The starting design is an 84-residue helical minibinder that lays its second and third helices against a largely helical surface of the nucleotide exchange factor GrpE. All structures and binding outcomes here are computed predictions, not measurements.

Target sequence: MNVIINQLFEIEKKALEQNFNGFERNLKRIYNELEEKGYKIINPLGTNYDERDSSIDANILNSNSKKITKVIKPTIYKTENNTLQLVQKAVVIVE

Starting design: SRVQRLARRALRAARRAAGSPQERELAETVERAFENHVRSPEQALVFLVLAFALLRAFGAGLSPLSPEEQREIERLVREFESSN

Structure prediction before any mutation:
């Protein structure tokens, strides 16, 4: 499932880069269905990177910056027995 | 599976229906993700829904597909949308 989520994330980014909004409703429904199945998918784009946040794996290109400027992969949690478990760290760029 | 074959057919139709290099690149991105990573009918249904969205946005609708394929895709997409 993580592989498919990562592909959906890439498709969404490509669509945004091309100003294509034809997937917007469909992607929203797909993400809602994944949440109903216990997945929580977080895009940290545009937030400040906190080194204490174990859900994010950062590539720091500017050590004087904390801003997440690009997200390669999202954070993914999966609910198991009413407990969120981290199943994928976000992979991000700080610059 | 039949859903996987329909999704592949719909994605190819979307790529051919693209009217600009940008539209074709987007359709190709979706098709490559399908071919490289989809292994089950449940996953294929997600990509079939995306293919249908592309076909509508590109102005082709389901006309490139056979009448039987059109009916089955419409049924599958309707079921997907109603399961929200």
């Amino acid at each position: 499932m993580n592989v498919i989520i990562n592909q959906l994330f890439e498709i969404e980014k490509k669509a945004l880069e091309q100003n294509f909004n034809g997937f917007e409703r469909n992607l929203k429904r797909i993400y809602n269905e994944l949440e109903e199945k216990g997945y929580k998918i977080i895009n940290p784009l545009g937030t400040n990177y906190d080194e204490r946040d174990s859900s994010i794996d950062a590539n720091i290109l500017n050590s004087n910056s904390k801003k997440i400027t690009k997200v390669i992969k999202p954070t993914i949690y999966k609910t198991e027995n009413n407990t969120l478990q981290l199943v994928q760290k976000a992979v991000v760029i700080v610059e | 599976s039949r859903v996987q074959r329909l999704a592949r057919r719909a994605l190819r139709a979307a790529r051919r229906a693209a009217g600009s290099p940008q539209e074709r690149e987007l359709a190709e991105t979706v098709e490559r993700a399908f071919e490289n990573h989809v292994r089950s009918p449940e996953q294929a249904l997600v990509f079939l829904v995306l293919a249908f969205a592309l076909l509508r946005a590109f102005g082709a609708g389901l006309s490139p597909l056979s009448p039987e394929e059109q009916r089955e895709i419409e049924r599958l997409v309707r079921e997907f949308e109603s399961s929200n």

On binder helix 2, L26 nestles among target K14, A15, F20 and F23, while binder V30, A33 and H37 follow the target's first helix toward its N-terminus. Binder E25 forms a salt bridge with target K14. Helix 3 brings L50, A53 and L54 against target F23, and helix 4 reaches target R29 and I30. This design is the initial reference; each candidate is built from the current reference and compared with it.

## Candidate 1: L26S

The L26S variant is predicted to bind GrpE far less avidly than the reference. Leucine fills the space between target K14, A15, F20 and F23, whereas the serine variant cannot be placed reliably. A small polar side chain probably leaves that greasy surface uncovered. L26 stays.

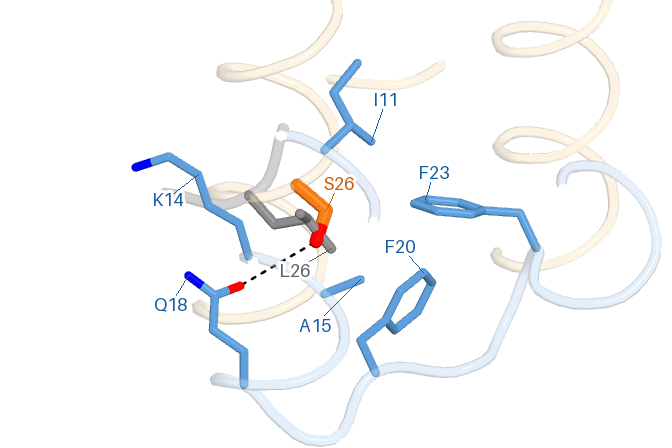
L26S, with the old side chain gray, the new one orange, and target residues including K14, A15, F20 and F23 blue. In every panel, a dashed line is a polar contact in that particular model; some don't hold up in repeat predictions, and the text doesn't count them.

## Candidate 2: V30W

If V30W is made, binding is expected to be much poorer. Valine rests against target I11 and F23, and with tryptophan no dependable complex emerges. The large indole plausibly has no room between the helices, and the swap is dropped.

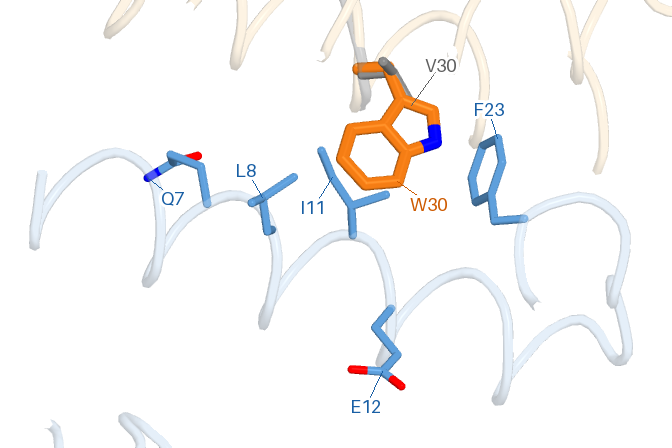
V30W overlaid on the reference pose, near target L8, I11 and F23.

## Candidate 3: H37W

The H37W variant's predicted affinity decreases. Histidine lies against target V3 and Q7 and hydrogen-bonds to Q7. Tryptophan may be too bulky for that arrangement, though its position is uncertain. H37 is kept.

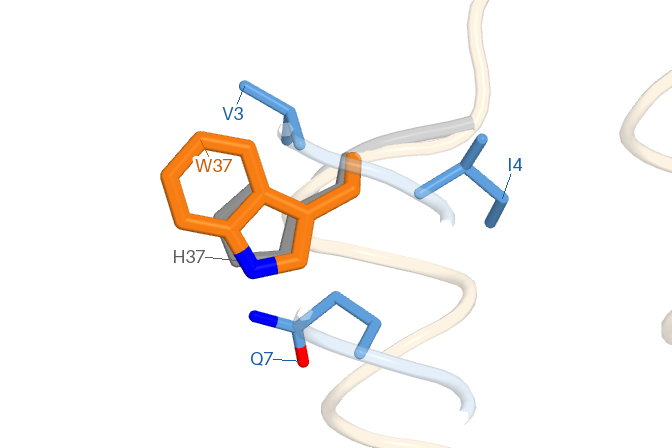
H37W beside target V3, I4 and Q7.

## Candidate 4: L50K

The L50K variant is modelled as binding far more weakly than the reference. Leucine, on helix 3, touches the ring of target F23, while the variant finds no convincing fit. The likely cost is burying a charge in nonpolar surroundings, away from water. The reference stands.

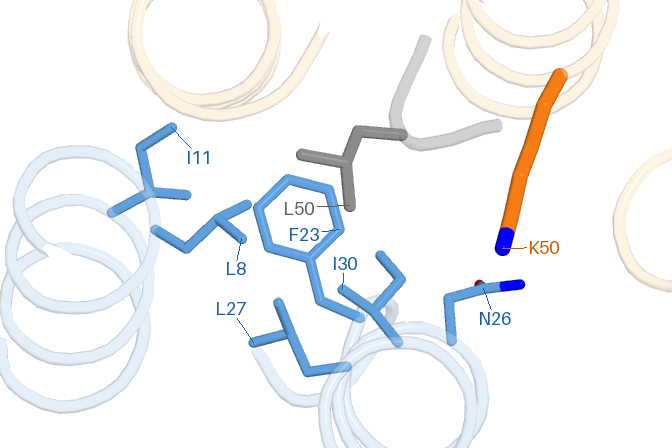
L50K overlaid on the reference pose, among target I11, F23, L27 and I30.

## Candidate 5: L54W

Think of L54W as a large downgrade to predicted binding. Leucine meets both target F20 and F23; how the variant would sit is unresolved. Aromatic rings often pair well, but only where space allows, and here it seems not to. L54 remains.

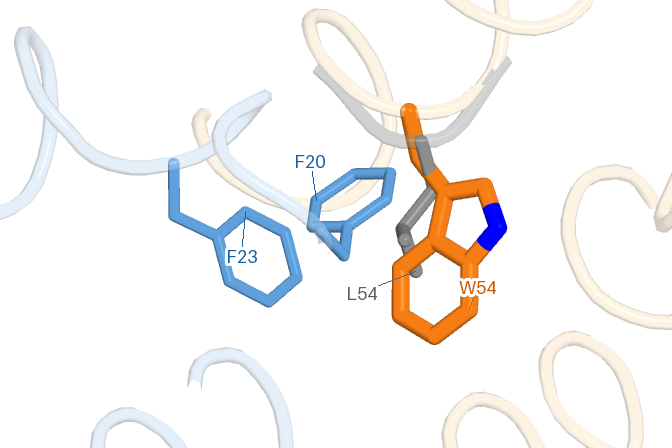
L54W superimposed on the reference pose, with target F20 and F23.

## Candidate 6: L26T

The L26T variant is predicted to bind less avidly than the reference, which stays in place. No trustworthy structure shows what replaces leucine's contacts around target F20 and F23. The loss is milder than with serine, perhaps because threonine's extra methyl group preserves some nonpolar contact.

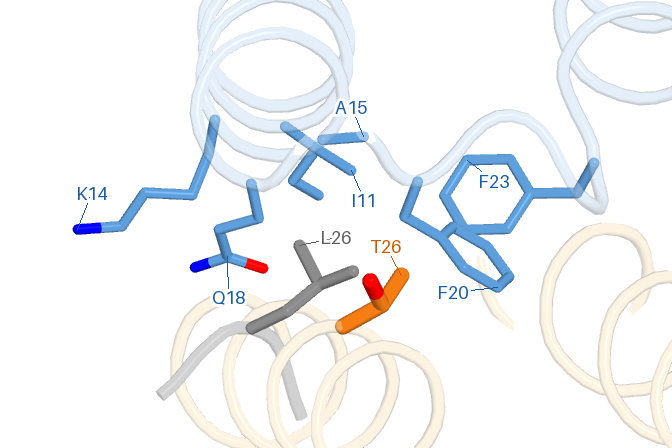
L26T facing target K14, A15, F20 and F23.

## Candidate 7: A33N

With A33N, binding is expected to be poorer. Alanine sits close against target Q7. Asparagine could in principle hydrogen-bond to glutamine, but the variant has no well-defined placement, and crowding is a plausible cause. A33 is retained.

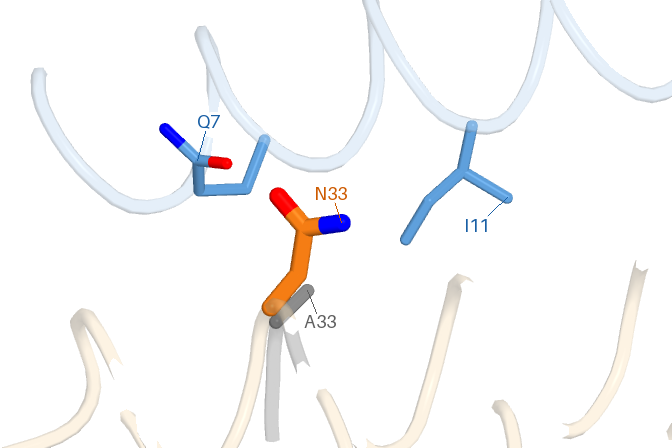
A33N next to target Q7 and I11.

## Candidate 8: V49T and A53W

With V49T and A53W together, computed affinity falls. In the reference, binder V49 touches target N26 and binder A53 touches target F23; the new contacts cannot be read with confidence. Tryptophan in an alanine-sized space is a natural suspect, but this pair does not separate the effects. Neither swap is kept.

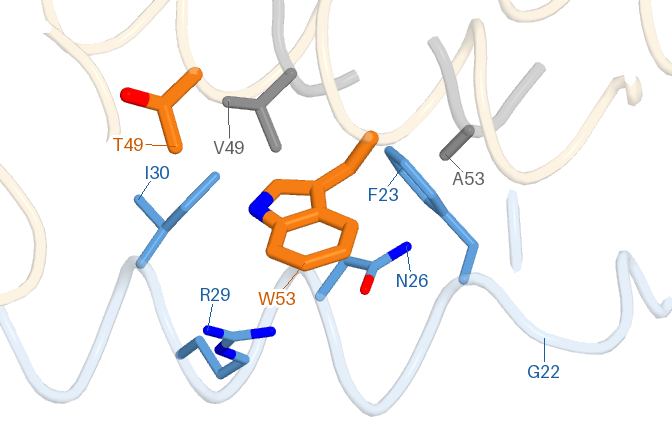
V49T and A53W near target G22, F23 and N26.

## Candidate 9: V49T and L50F

The variant with V49T and L50F is predicted to bind on par with the reference. Threonine hydrogen-bonds to target N26, where valine only rested. Phenylalanine keeps leucine's contact with target F23 and also reaches target L8, I11, N26, L27 and I30, while binder F80 picks up target R29. The richer contacts do not explain why predicted binding stays level. Neither swap carries forward.

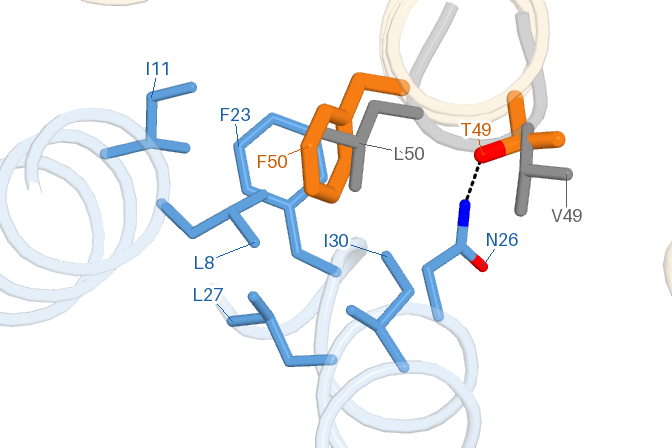
V49T and L50F among target L8, I11, F23, N26, L27 and I30.

## Candidate 10: S83R

Think of S83R as a large upgrade to predicted binding. Serine, at the end of helix 4, has no stable partner on the target, but arginine forms a salt bridge with target E33. Its length and positive charge probably let it use an acidic residue that serine cannot reach. Another salt bridge appears between binder E42 and target K37. This candidate becomes the reference.

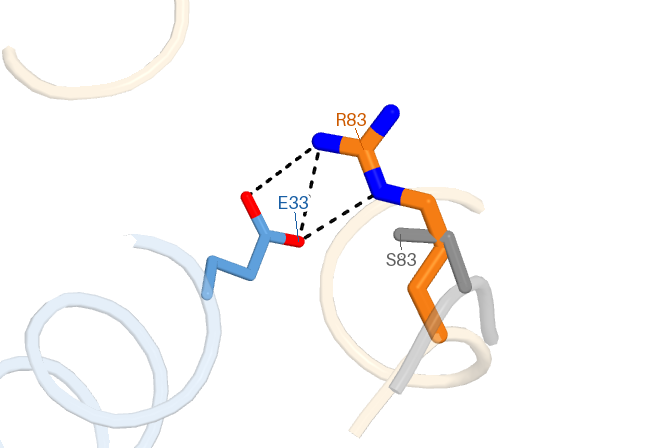
S83R with target E33.

## Candidate 11: L26F

The L26F variant is expected to bind far less avidly than the new reference. Leucine's seat beside target A15, F20 and F23 gives way to an uncertain arrangement. Phenylalanine is also hydrophobic, so its size and flat shape are the probable trouble. The swap is set aside.

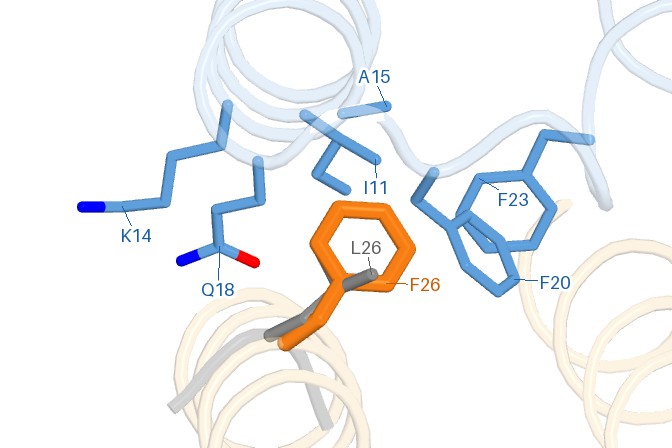
L26F beside target K14, A15, F20 and F23.

## Candidate 12: L26Y

If L26Y is made, binding is predicted to be much poorer. The variant yields no credible replacement for leucine's packing around target F20 and F23. Tyrosine presumably shares phenylalanine's difficulty and adds a hydroxyl that needs a partner. Leucine is retained.

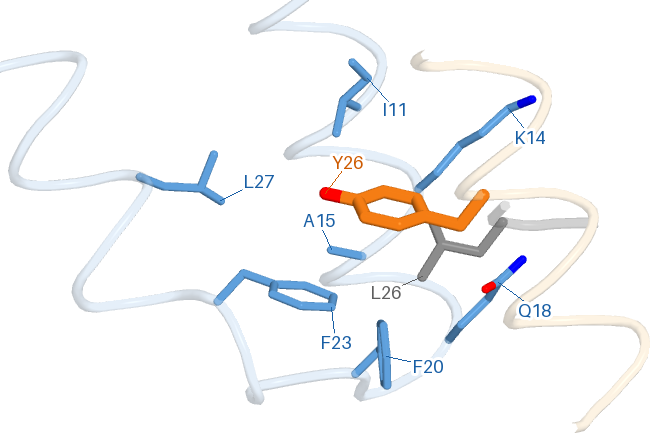
L26Y among target I11, A15, F20, F23 and L27.

## Candidate 13: H37P and R83S

With H37P and R83S, predicted affinity drops sharply. The swaps remove the histidine facing target V3 and Q7 and the arginine paired with target E33, and the binder's placement becomes doubtful. Proline can disrupt a helix, but undoing S83R could explain much of the loss alone. Both swaps are discarded.

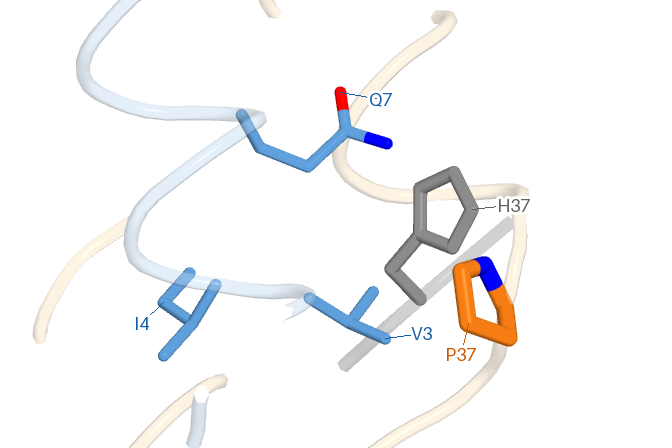
H37P near target V3, I4 and Q7.

## Candidate 14: L50V and L54H

The variant with L50V and L54H is expected to bind much more weakly than the reference. Both leucines contact target F23, and binder L54 also meets target F20; the variant's contacts are unclear. Valine is shorter and histidine more polar, so either could spoil the cover over these rings. Both leucines stay.

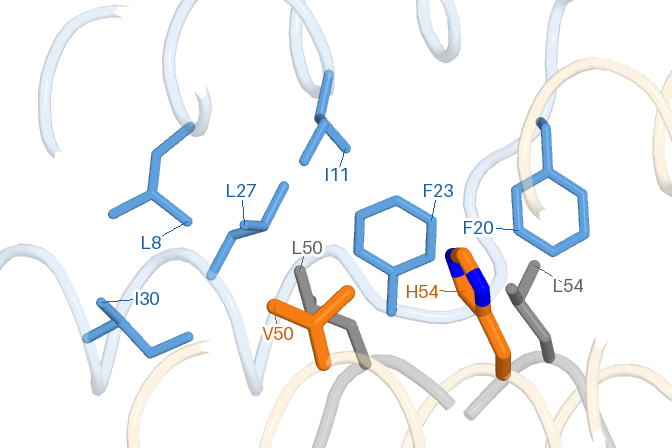
L50V and L54H with target I11, F20, F23 and I30.

## Candidate 15: Q22R and H37K

Think of Q22R with H37K as a downgrade to expected binding. Binder Q22 makes a backbone hydrogen bond with target Q18, which arginine merely grazes. Lysine keeps histidine's packing against target V3 and Q7 but loses the hydrogen bond to Q7. Either loss may contribute, and a new salt bridge from binder E81 to target R29 apparently does not compensate. The reference is unchanged.

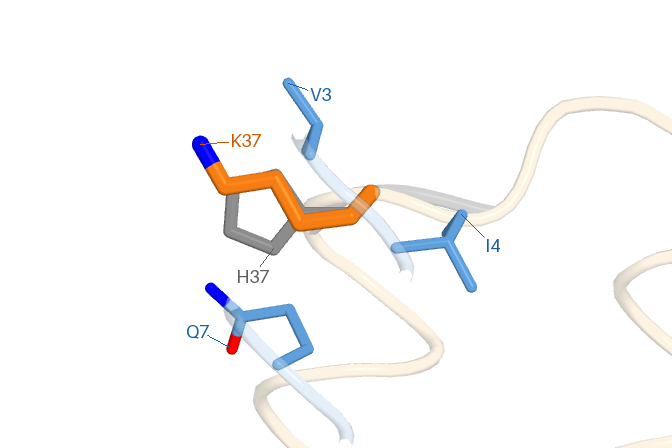
H37K alongside target V3, I4 and Q7.

## Candidate 16: L26A

The L26A variant is predicted to bind far less avidly than the reference. It has no reliable bound structure, and a lone methyl group probably cannot span target K14, A15, F20 and F23 as leucine does. L26 stays.

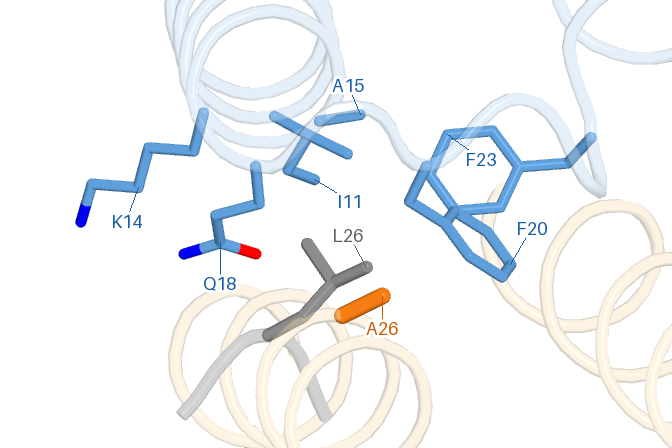
L26A opposite target K14, A15, F20 and F23.

## Candidate 17: Q43E and V46I

If Q43E and V46I are made, binding is expected to be better. Both helix 3 positions keep their partners: target I4 for position 43, and target L8 and I30 for position 46. Isoleucine may fill its nonpolar space more fully, and glutamate changes the local charge, but neither can be credited alone. Elsewhere, binder E42 now leans against target K37, and binder N84 touches target E33 and hydrogen-bonds to its backbone. Both swaps are kept.

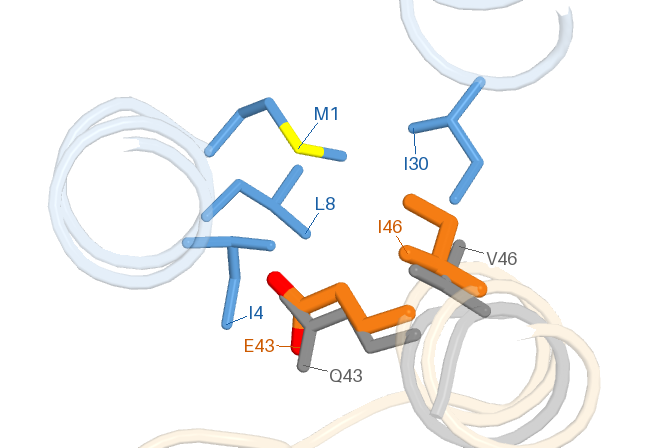
Q43E and V46I with target M1, I4, L8 and I30.

## What GrpE wants from a binder

The best design overall is candidate 17, carrying Q43E, V46I and S83R. Its interface is modelled with confidence, and it is predicted to bind far better than the start.

Final design: SRVQRLARRALRAARRAAGSPQERELAETVERAFENHVRSPEEALIFLVLAFALLRAFGAGLSPLSPEEQREIERLVREFESRN

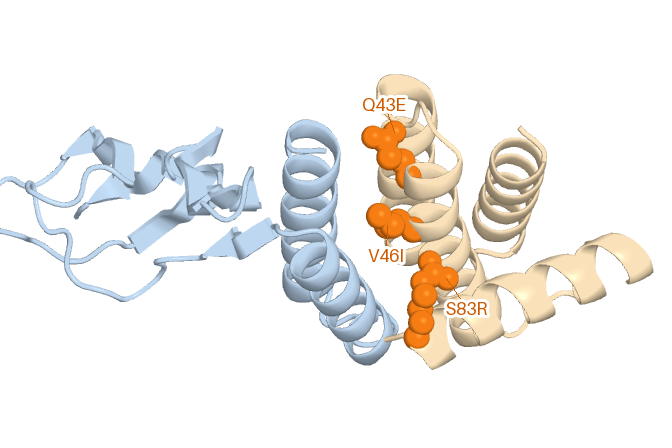
The final complex, with GrpE pale blue, the binder pale orange, and the side chains changed by Q43E, V46I and S83R as orange spheres.

The predictions favor a closely fitted hydrophobic center over target I11, F20 and F23, supplied by binder L26, V30, L50 and L54. Leucine at 26 outranks every smaller, polar or aromatic replacement tried. Tryptophan is best avoided at 30 and 54, as is lysine at 50, although phenylalanine at 50 is tolerated alongside V49T.

Around that center, they favor alanine at binder position 33 and histidine at 37, which in the final model packs against target V3 and Q7 without its earlier hydrogen bond. Alanine at 53, glutamate at 43 and isoleucine at 46 are supported only by paired swaps.

At the rim, they favor complementary charges: binder E25 opposite target K14, binder E42 opposite target K37 and, on the most direct evidence, a long, positive arginine at binder position 83 reaching target E33.